Substitutions in a minibinder against a cupin domain-containing protein

The target is a cupin domain-containing protein from Alphaproteobacteria.

Target sequence: MDAGIERAERQQPVRLRQSTTAKYRVGDSDKRPWGDWAVLDVGNGYIVKRIRVDPGQRLSLQFHHHRAEDWTVISGKGIVEIAGKPIGVGPGTHVHIPTMATHRISNTGDEVLTFIEIQRGEVLDETDIVRLSDDYGR

Starting binder, the first reference: SLSDEELKEEIRKIIDKIYEVTGDPEQLEAIRRMLATWIKMGGDLRALLRILKEYYERVKAQQ

This is the structural model for those sequences.
């Protein structure tokens, strides 16, 4: 109980403009066939997500027009493909994904693969995703 | 087996076919930039061709 991670009390930022980056809100989450995701923070030009991938599962193969992403693996192990090139990942691994680079992470372990994803760019919504391949037909 | 230049030509052809189905010039430009990035980062062109052919079949089936 007392060893848990306390949620940081957030001072709400002053909203200065409406932008396309306002589609996600802190606390948004969704369960997917491969695992789940949750939005941990949203600000001007960035979104922070926690993404969890179940054993043996993988995300869609995708790329983005307008955003770059940085991933830090918290636990579990897997393979990240970036522009067709595999990189092994485990706790503490950092991966940078440039704009226009195809990418997909696969959980090759027997535990949940958890990583933090920081998205940076001017367009940070689902319309900036081009999915080239998806095990679940999206 | 195809050479790198022949693979690039086949990739350009499949990209054109995708555009014929979608009619989406923004997606066309995005896929072309993705191809350029794939090449710059040293990706396997045969793997990319296979990915794009599969994508084409999906987009065509959803039309």
């Amino acid at each position: 109980m007392d060893a848990g991670i306390e949620r940081a009390e957030r001072q709400q930022p002053v909203r200065l403009r409406q932008s396309t980056t306002a589609k996600y809100r802190v606390g948004d989450s969704d369960k997917r066939p491969w695992g789940d995701w949750a939005v941990l923070d949203v600000g001007n030009g960035y979104i922070v997500k926690r993404i969890r991938v179940d054993p043996g599962q993988r995300l869609s193969l995708q790329f983005h027009h307008h955003r770059a992403e940085d991933w830090t693996v918290i636990s579990g192990k897997g393979i990240v493909e970036i522009a067709g090139k595999p990189i092994g990942v485990g706790p503490g691994t950092h991966v940078h994904i440039p704009t226009m680079a195809t990418h997909r992470i696969s959980n090759t372990g027997d535990e949940v693969l958890t990583f933090i994803e920081i998205q940076r760019g001017e367009v940070l919504d689902e319309t900036d995703i081009v999915r080239l391949s998806d095990d679940y037909g999206r | 087996s195809l050479s790198d230049e022949e693979l690039k030509e086949e990739i350009r052809k499949i990209i054109d076919k995708i555009y014929e189905v979608t009619g989406d010039p923004e997606q066309l430009e995005a896929i072309r930039r993705m191809l350029a990035t794939w090449i710059k980062m040293g990706g396997d062109l045969r793997a990319l061709l296979r990915i794009l052919k599969e994508y084409y079949e999906r987009v065509k089936a959803q039309q």

All structures and binding outcomes here are computed predictions, with no experimental support.

1. Binder A30, in helix 2, packs against target F63 and H65. Does A30T reduce affinity? Prediction: No, affinity seems steady, and the reference stays. Threonine keeps both partners, and binder D44 gains a backbone hydrogen bond to target A83. The site apparently accepts a small polar group without rewarding it.

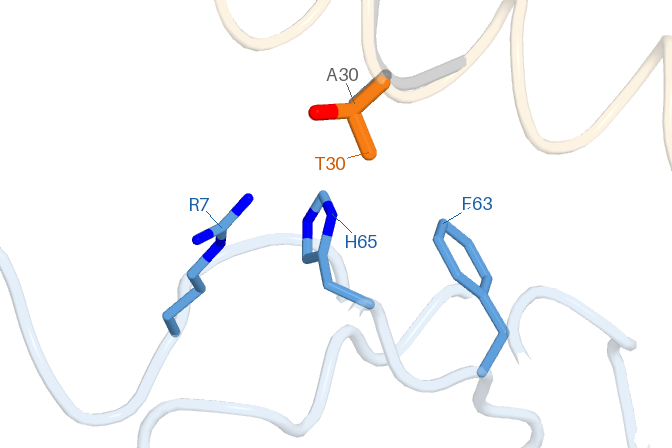
A30T beside target F63 and H65, with the old side chain gray, the new one orange and target residues blue. Here and below, any dashes link polar atoms that lie close in one sampled model; the discussion ignores those that don't recur across predictions.

2. Binder G42, in a loop, only grazes target K85. What does G42Y do to complex formation? Prediction: It is strongly disfavoured. No reliable pose emerges. The loop may need glycine's backbone freedom, or lack room for a ring.

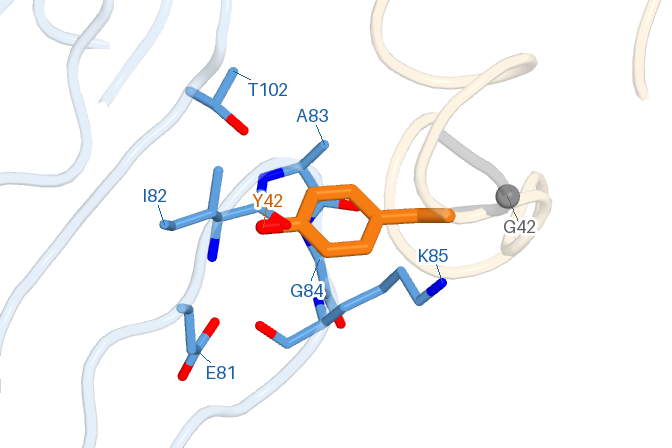
G42Y overlaid on the reference pose near target G84 and K85.

3. In binder helix 2, R33 rests on target M100, and W38 on target A83, G84 and T102. How does R33F/W38Y affect binding? Prediction: Very unfavourably, leaving no convincing pose. A rigid ring may fit beside M100 less readily than flexible arginine, but the two effects cannot be separated.

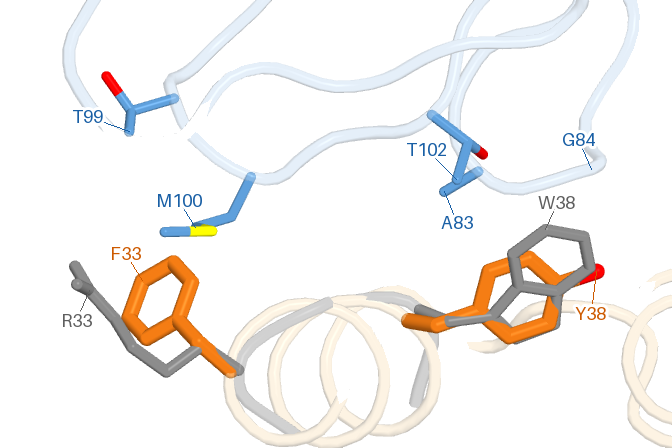
R33F/W38Y overlaid on the reference pose near target A83, M100 and T102.

4. Binder W38 covers target A83, G84 and T102. Is W38D a gain or a loss for binding? Prediction: Seemingly neither, so the reference stands. Aspartate still touches A83 and hydrogen-bonds to T102's backbone and side chain, while binder R58 loses its bond to target L132. Polar bonding may compensate for the missing ring.

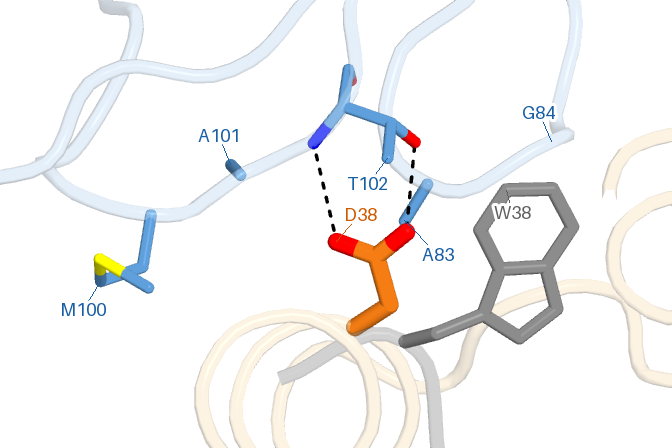
W38D beside target A83, G84 and T102.

5. Binder R33 lies against target M100, and Y55, in helix 3, against target L132. Is R33L/Y55G tolerated without loss of affinity? Prediction: No, affinity falls. Leucine still reaches M100, but glycine makes no lasting contact and the binder shifts. Losing the ring against hydrophobic L132 is a plausible cause, though it is not isolated.

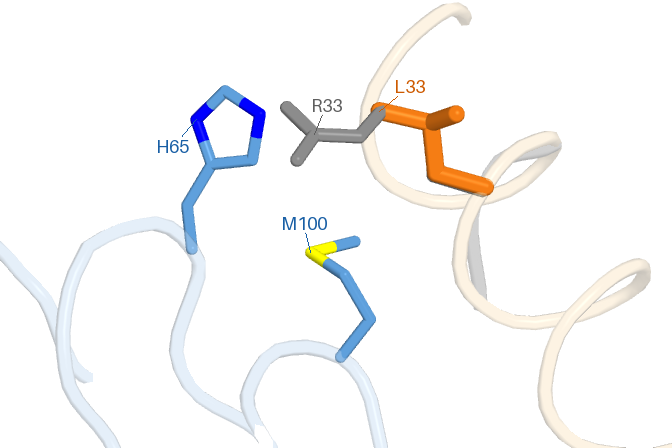
R33L near target H65 and M100, with the old binder laid onto the new pose.

6. Binder A30 contacts target F63 and H65, while T37, further along helix 2, contacts target M100 and A101. Does A30Q/T37W weaken binding? Prediction: Yes, severely, and no dependable pose is found. Both side chains grow, so either could crowd the helix away from the target.

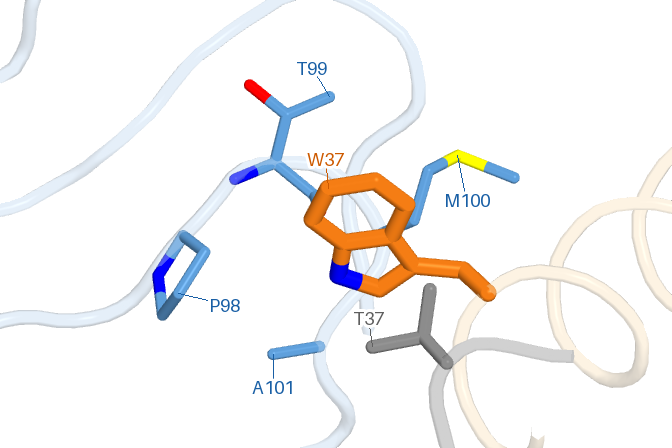
T37W beside target P98, M100 and A101.

7. Binder L52, in helix 3, just brushes target L132. What follows for complex formation with L52Y? Prediction: It is heavily disfavoured. Tyrosine finds no stable target contact, and binder R58 loses its hydrogen bond to the L132 backbone. The larger ring may disturb how helix 3 sits.

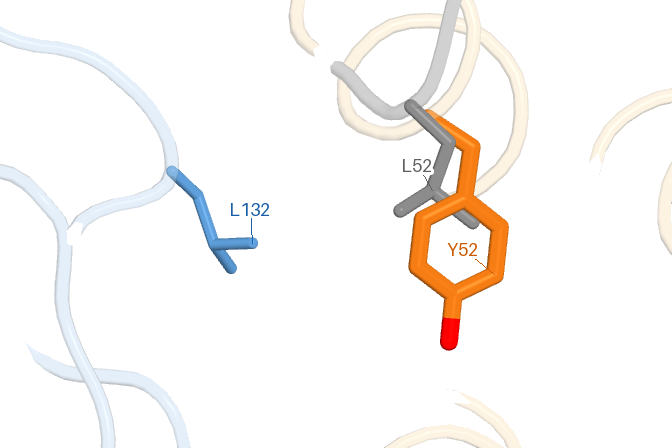
L52Y near target L132.

8. Binder A30 meets target F63 and H65, and W38 meets target A83, G84 and T102. How would you characterise the effect of A30L/W38Y? Prediction: Favourable, with improved binding, and this variant becomes the reference. Leucine keeps alanine's partners, while tyrosine packs against A83 and hydrogen-bonds to its backbone. Binder D44 also engages target A83 and G84. Either substitution could be responsible, but tyrosine's acceptance here casts suspicion on R33F in variant 3.

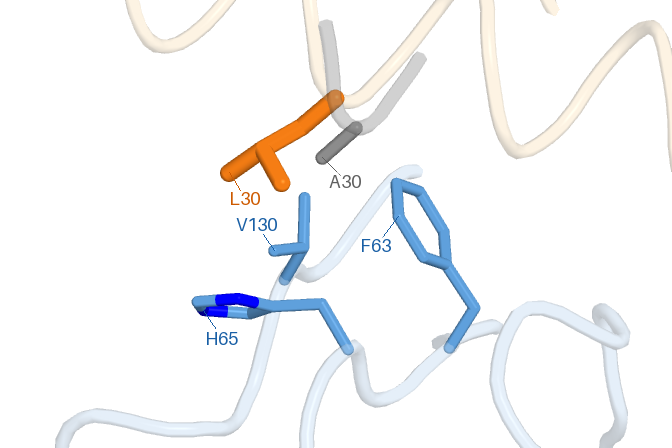
A30L beside target F63, H65 and V130.

9. Binder I31, in helix 2, has no lasting contact with the target. Is I31F a gain or a loss? Prediction: Seemingly a gain in binding, and it joins the reference. Phenylalanine packs against target F63 and L132, probably reaching hydrophobic surface that isoleucine could not. Binder Y38 also gains hydrogen bonds to target G84 and T102.

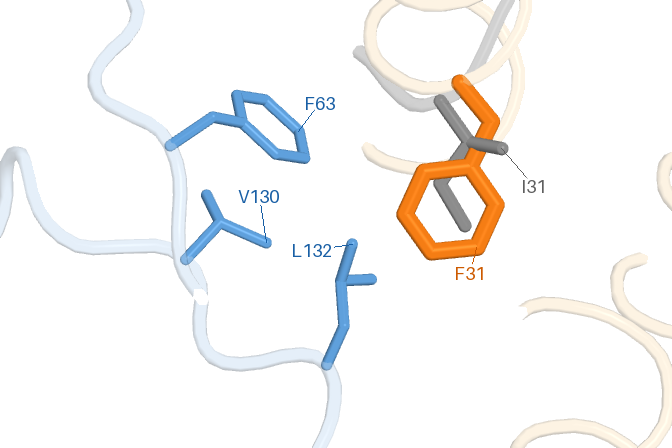
I31F beside target F63, V130 and L132.

10. Binder R33 touches target M100, while Y38 packs on target A83 and T102 and hydrogen-bonds to G84 and T102. Is R33F/Y38R tolerated? Prediction: No, affinity drops sharply, with no credible pose. R33F is shared with variant 3, which strengthens the suspicion, although arginine at 38 may also fit poorly.

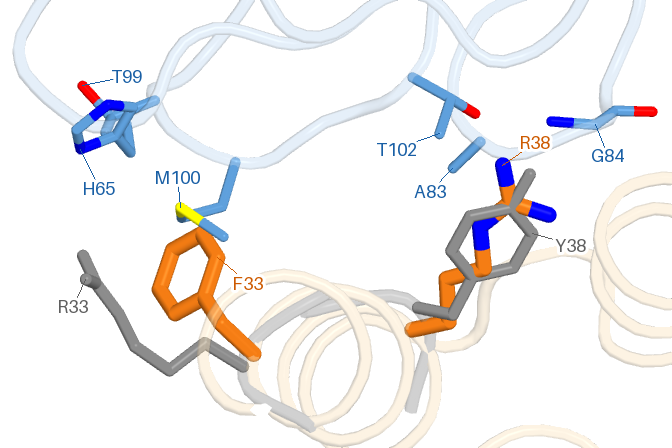
R33F/Y38R overlaid on the reference pose near target A83, M100 and T102.

11. Binder L30 sits against target F63, H65 and M100, and the G42 backbone hydrogen-bonds to target K85. Does L30Y/G42Y reduce affinity? Prediction: Yes, greatly, and the pose becomes uncertain. G42Y alone did the same in variant 2, so this says little about tyrosine at 30.

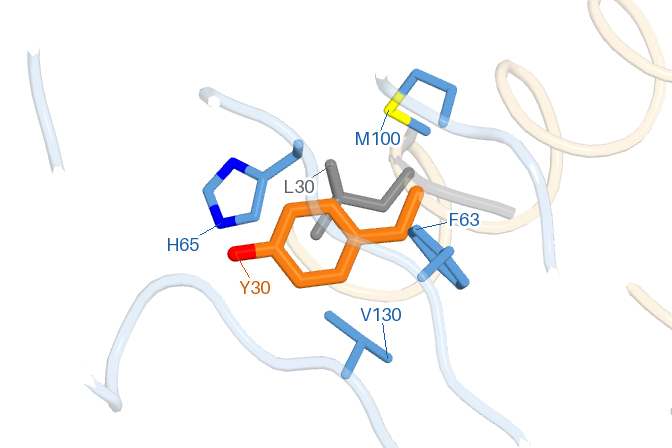
L30Y overlaid on the reference pose near target F63, H65 and M100.

12. Binder L30 touches target F63, H65 and M100, while M41, late in helix 2, touches target A83 and P98. What is the outcome of L30I/M41F for complex formation? Prediction: It is strongly disfavoured, with no trustworthy pose. Isoleucine branches near the backbone and phenylalanine is stiffer than methionine, so either might spoil the fit despite being hydrophobic.

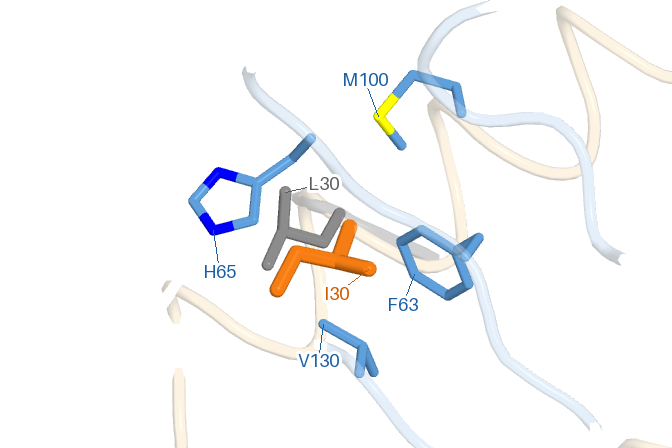
L30I overlaid on the reference pose near target F63, H65 and M100.

13. Binder K8, in helix 1, makes no steady target contact, whereas I51, in helix 3, packs against target L61 and L132. What effect does K8R/I51P have? Prediction: Binding improves, and both substitutions enter the reference. Arginine stays off the interface and proline keeps only L61. Binder F31 gains target V130, Y38 bonds to the target A83 backbone again, and L30 loses target F63 and M100. Proline often bends helices and may reseat this one, but the contacts do not clearly explain the gain.

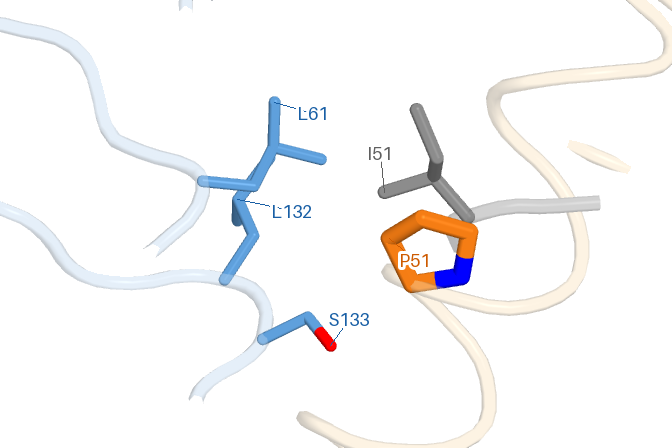
I51P beside target L61, L132 and S133.

14. Binder D16, in helix 1, has no regular target partner, and T37 rests on target M100. Is D16E/T37V a gain or a loss? Prediction: Seemingly a loss of binding. Glutamate stays out of contact and valine touches both M100 and target A101, but binder F31 loses target V130. Threonine's hydroxyl may matter, although D16E cannot be excluded.

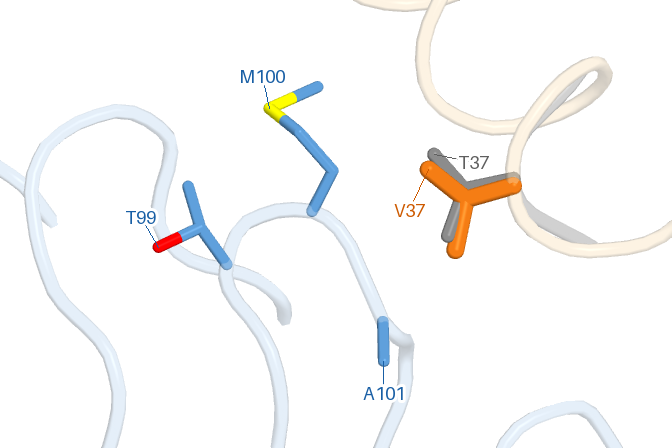
T37V beside target T99, M100 and A101.

15. In binder helix 3, Y55 packs against target L132 and R58 hydrogen-bonds to the target R131 backbone. Is Y55F/R58W tolerated? Prediction: No, affinity falls steeply and no reliable pose remains. Tryptophan probably cannot reproduce arginine's long polar reach, though the missing tyrosine hydroxyl could contribute.

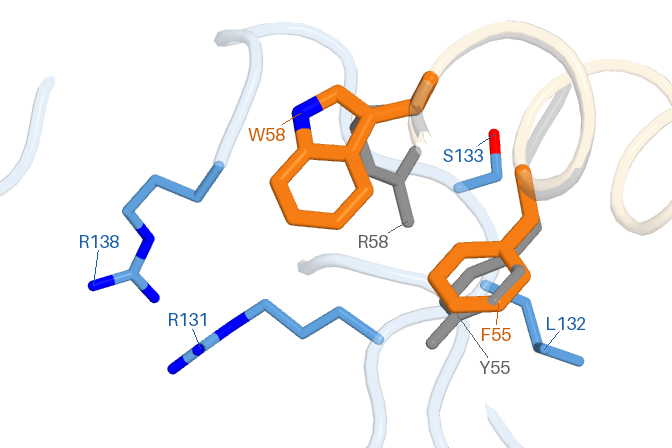
Y55F/R58W overlaid on the reference pose near target R131, L132 and S133.

16. Binder D44, in the loop, touches target G84 and shares a backbone hydrogen bond with target A83. Does D44N lower affinity? Prediction: Yes, substantially. Asparagine keeps both contacts, so these do not explain the drop. Elsewhere, binder F31 loses target V130, and Y38 and R58 lose their bonds to target A83 and R131. The negative charge may help position the binder.

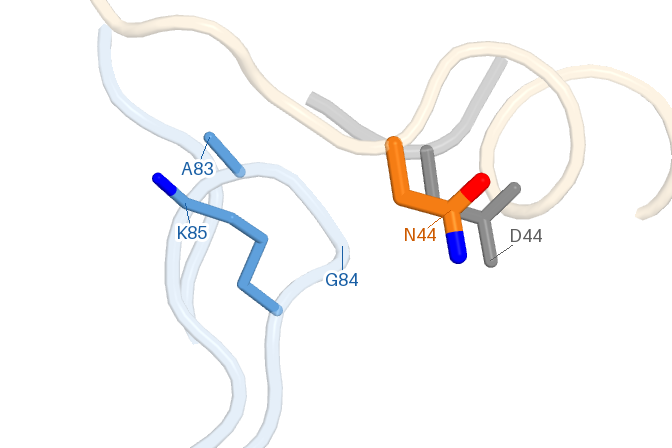
D44N beside target A83, G84 and K85.

17. Binder L30 now packs only against target H65. What does L30A do to complex formation? Prediction: It is essentially unaffected, so the reference keeps leucine. Alanine lightly touches target F63, H65 and M100. Leucine's bulk seems dispensable here, hinting that Y38 mattered more in variant 8, although the background has since changed.

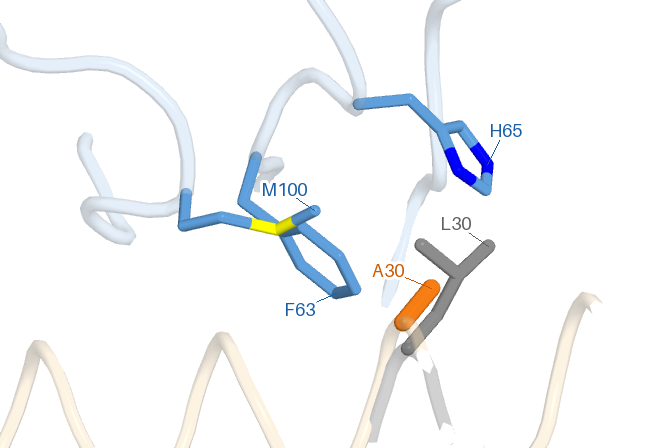
L30A beside target F63, H65 and M100.

The best design is variant 13, carrying K8R/A30L/I31F/W38Y/I51P. It has a confidently modelled interface and is predicted to bind far better than the starting binder.

Final sequence: SLSDEELREEIRKIIDKIYEVTGDPEQLELFRRMLATYIKMGGDLRALLRPLKEYYERVKAQQ

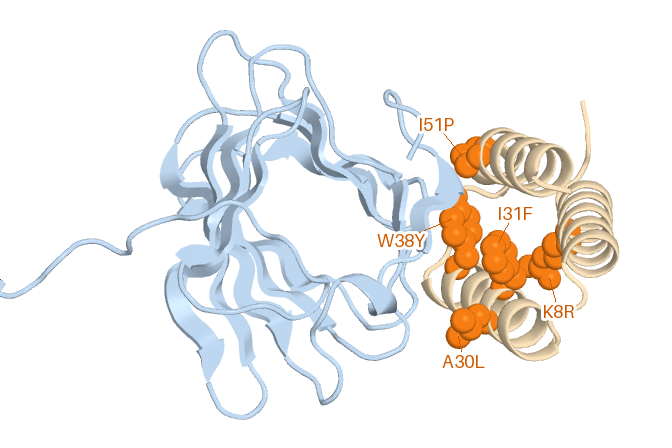
The final complex, with the target pale blue, the binder pale orange and side chains that differ from the start as orange spheres.

The predictions favor hydrophobic cover for target L61, F63, V130 and L132, supplied by binder F31, M34, P51 and Y55. Phenylalanine at 31 is the only substitution predicted to improve binding on its own. Binder position 30, beside target H65, accepts alanine, threonine or leucine.

Around target A83, G84, K85 and T102, the predictions favor packing combined with hydrogen bonds, often to the backbone. That means tyrosine at binder position 38 (aspartate matches the original tryptophan), methionine at 41, glycine at 42 and aspartate at 44. They also support keeping binder R33 and T37 against target M100, and binder E54 and R58 as polar partners for target S133 and the R131 backbone.

The clearest things to avoid are tyrosine at binder position 42 or 52 and asparagine at 44. New aromatic rings at 33, 37, 41 or 58, glycine at 55 and valine at 37 are also suspect, though each appears only alongside another substitution.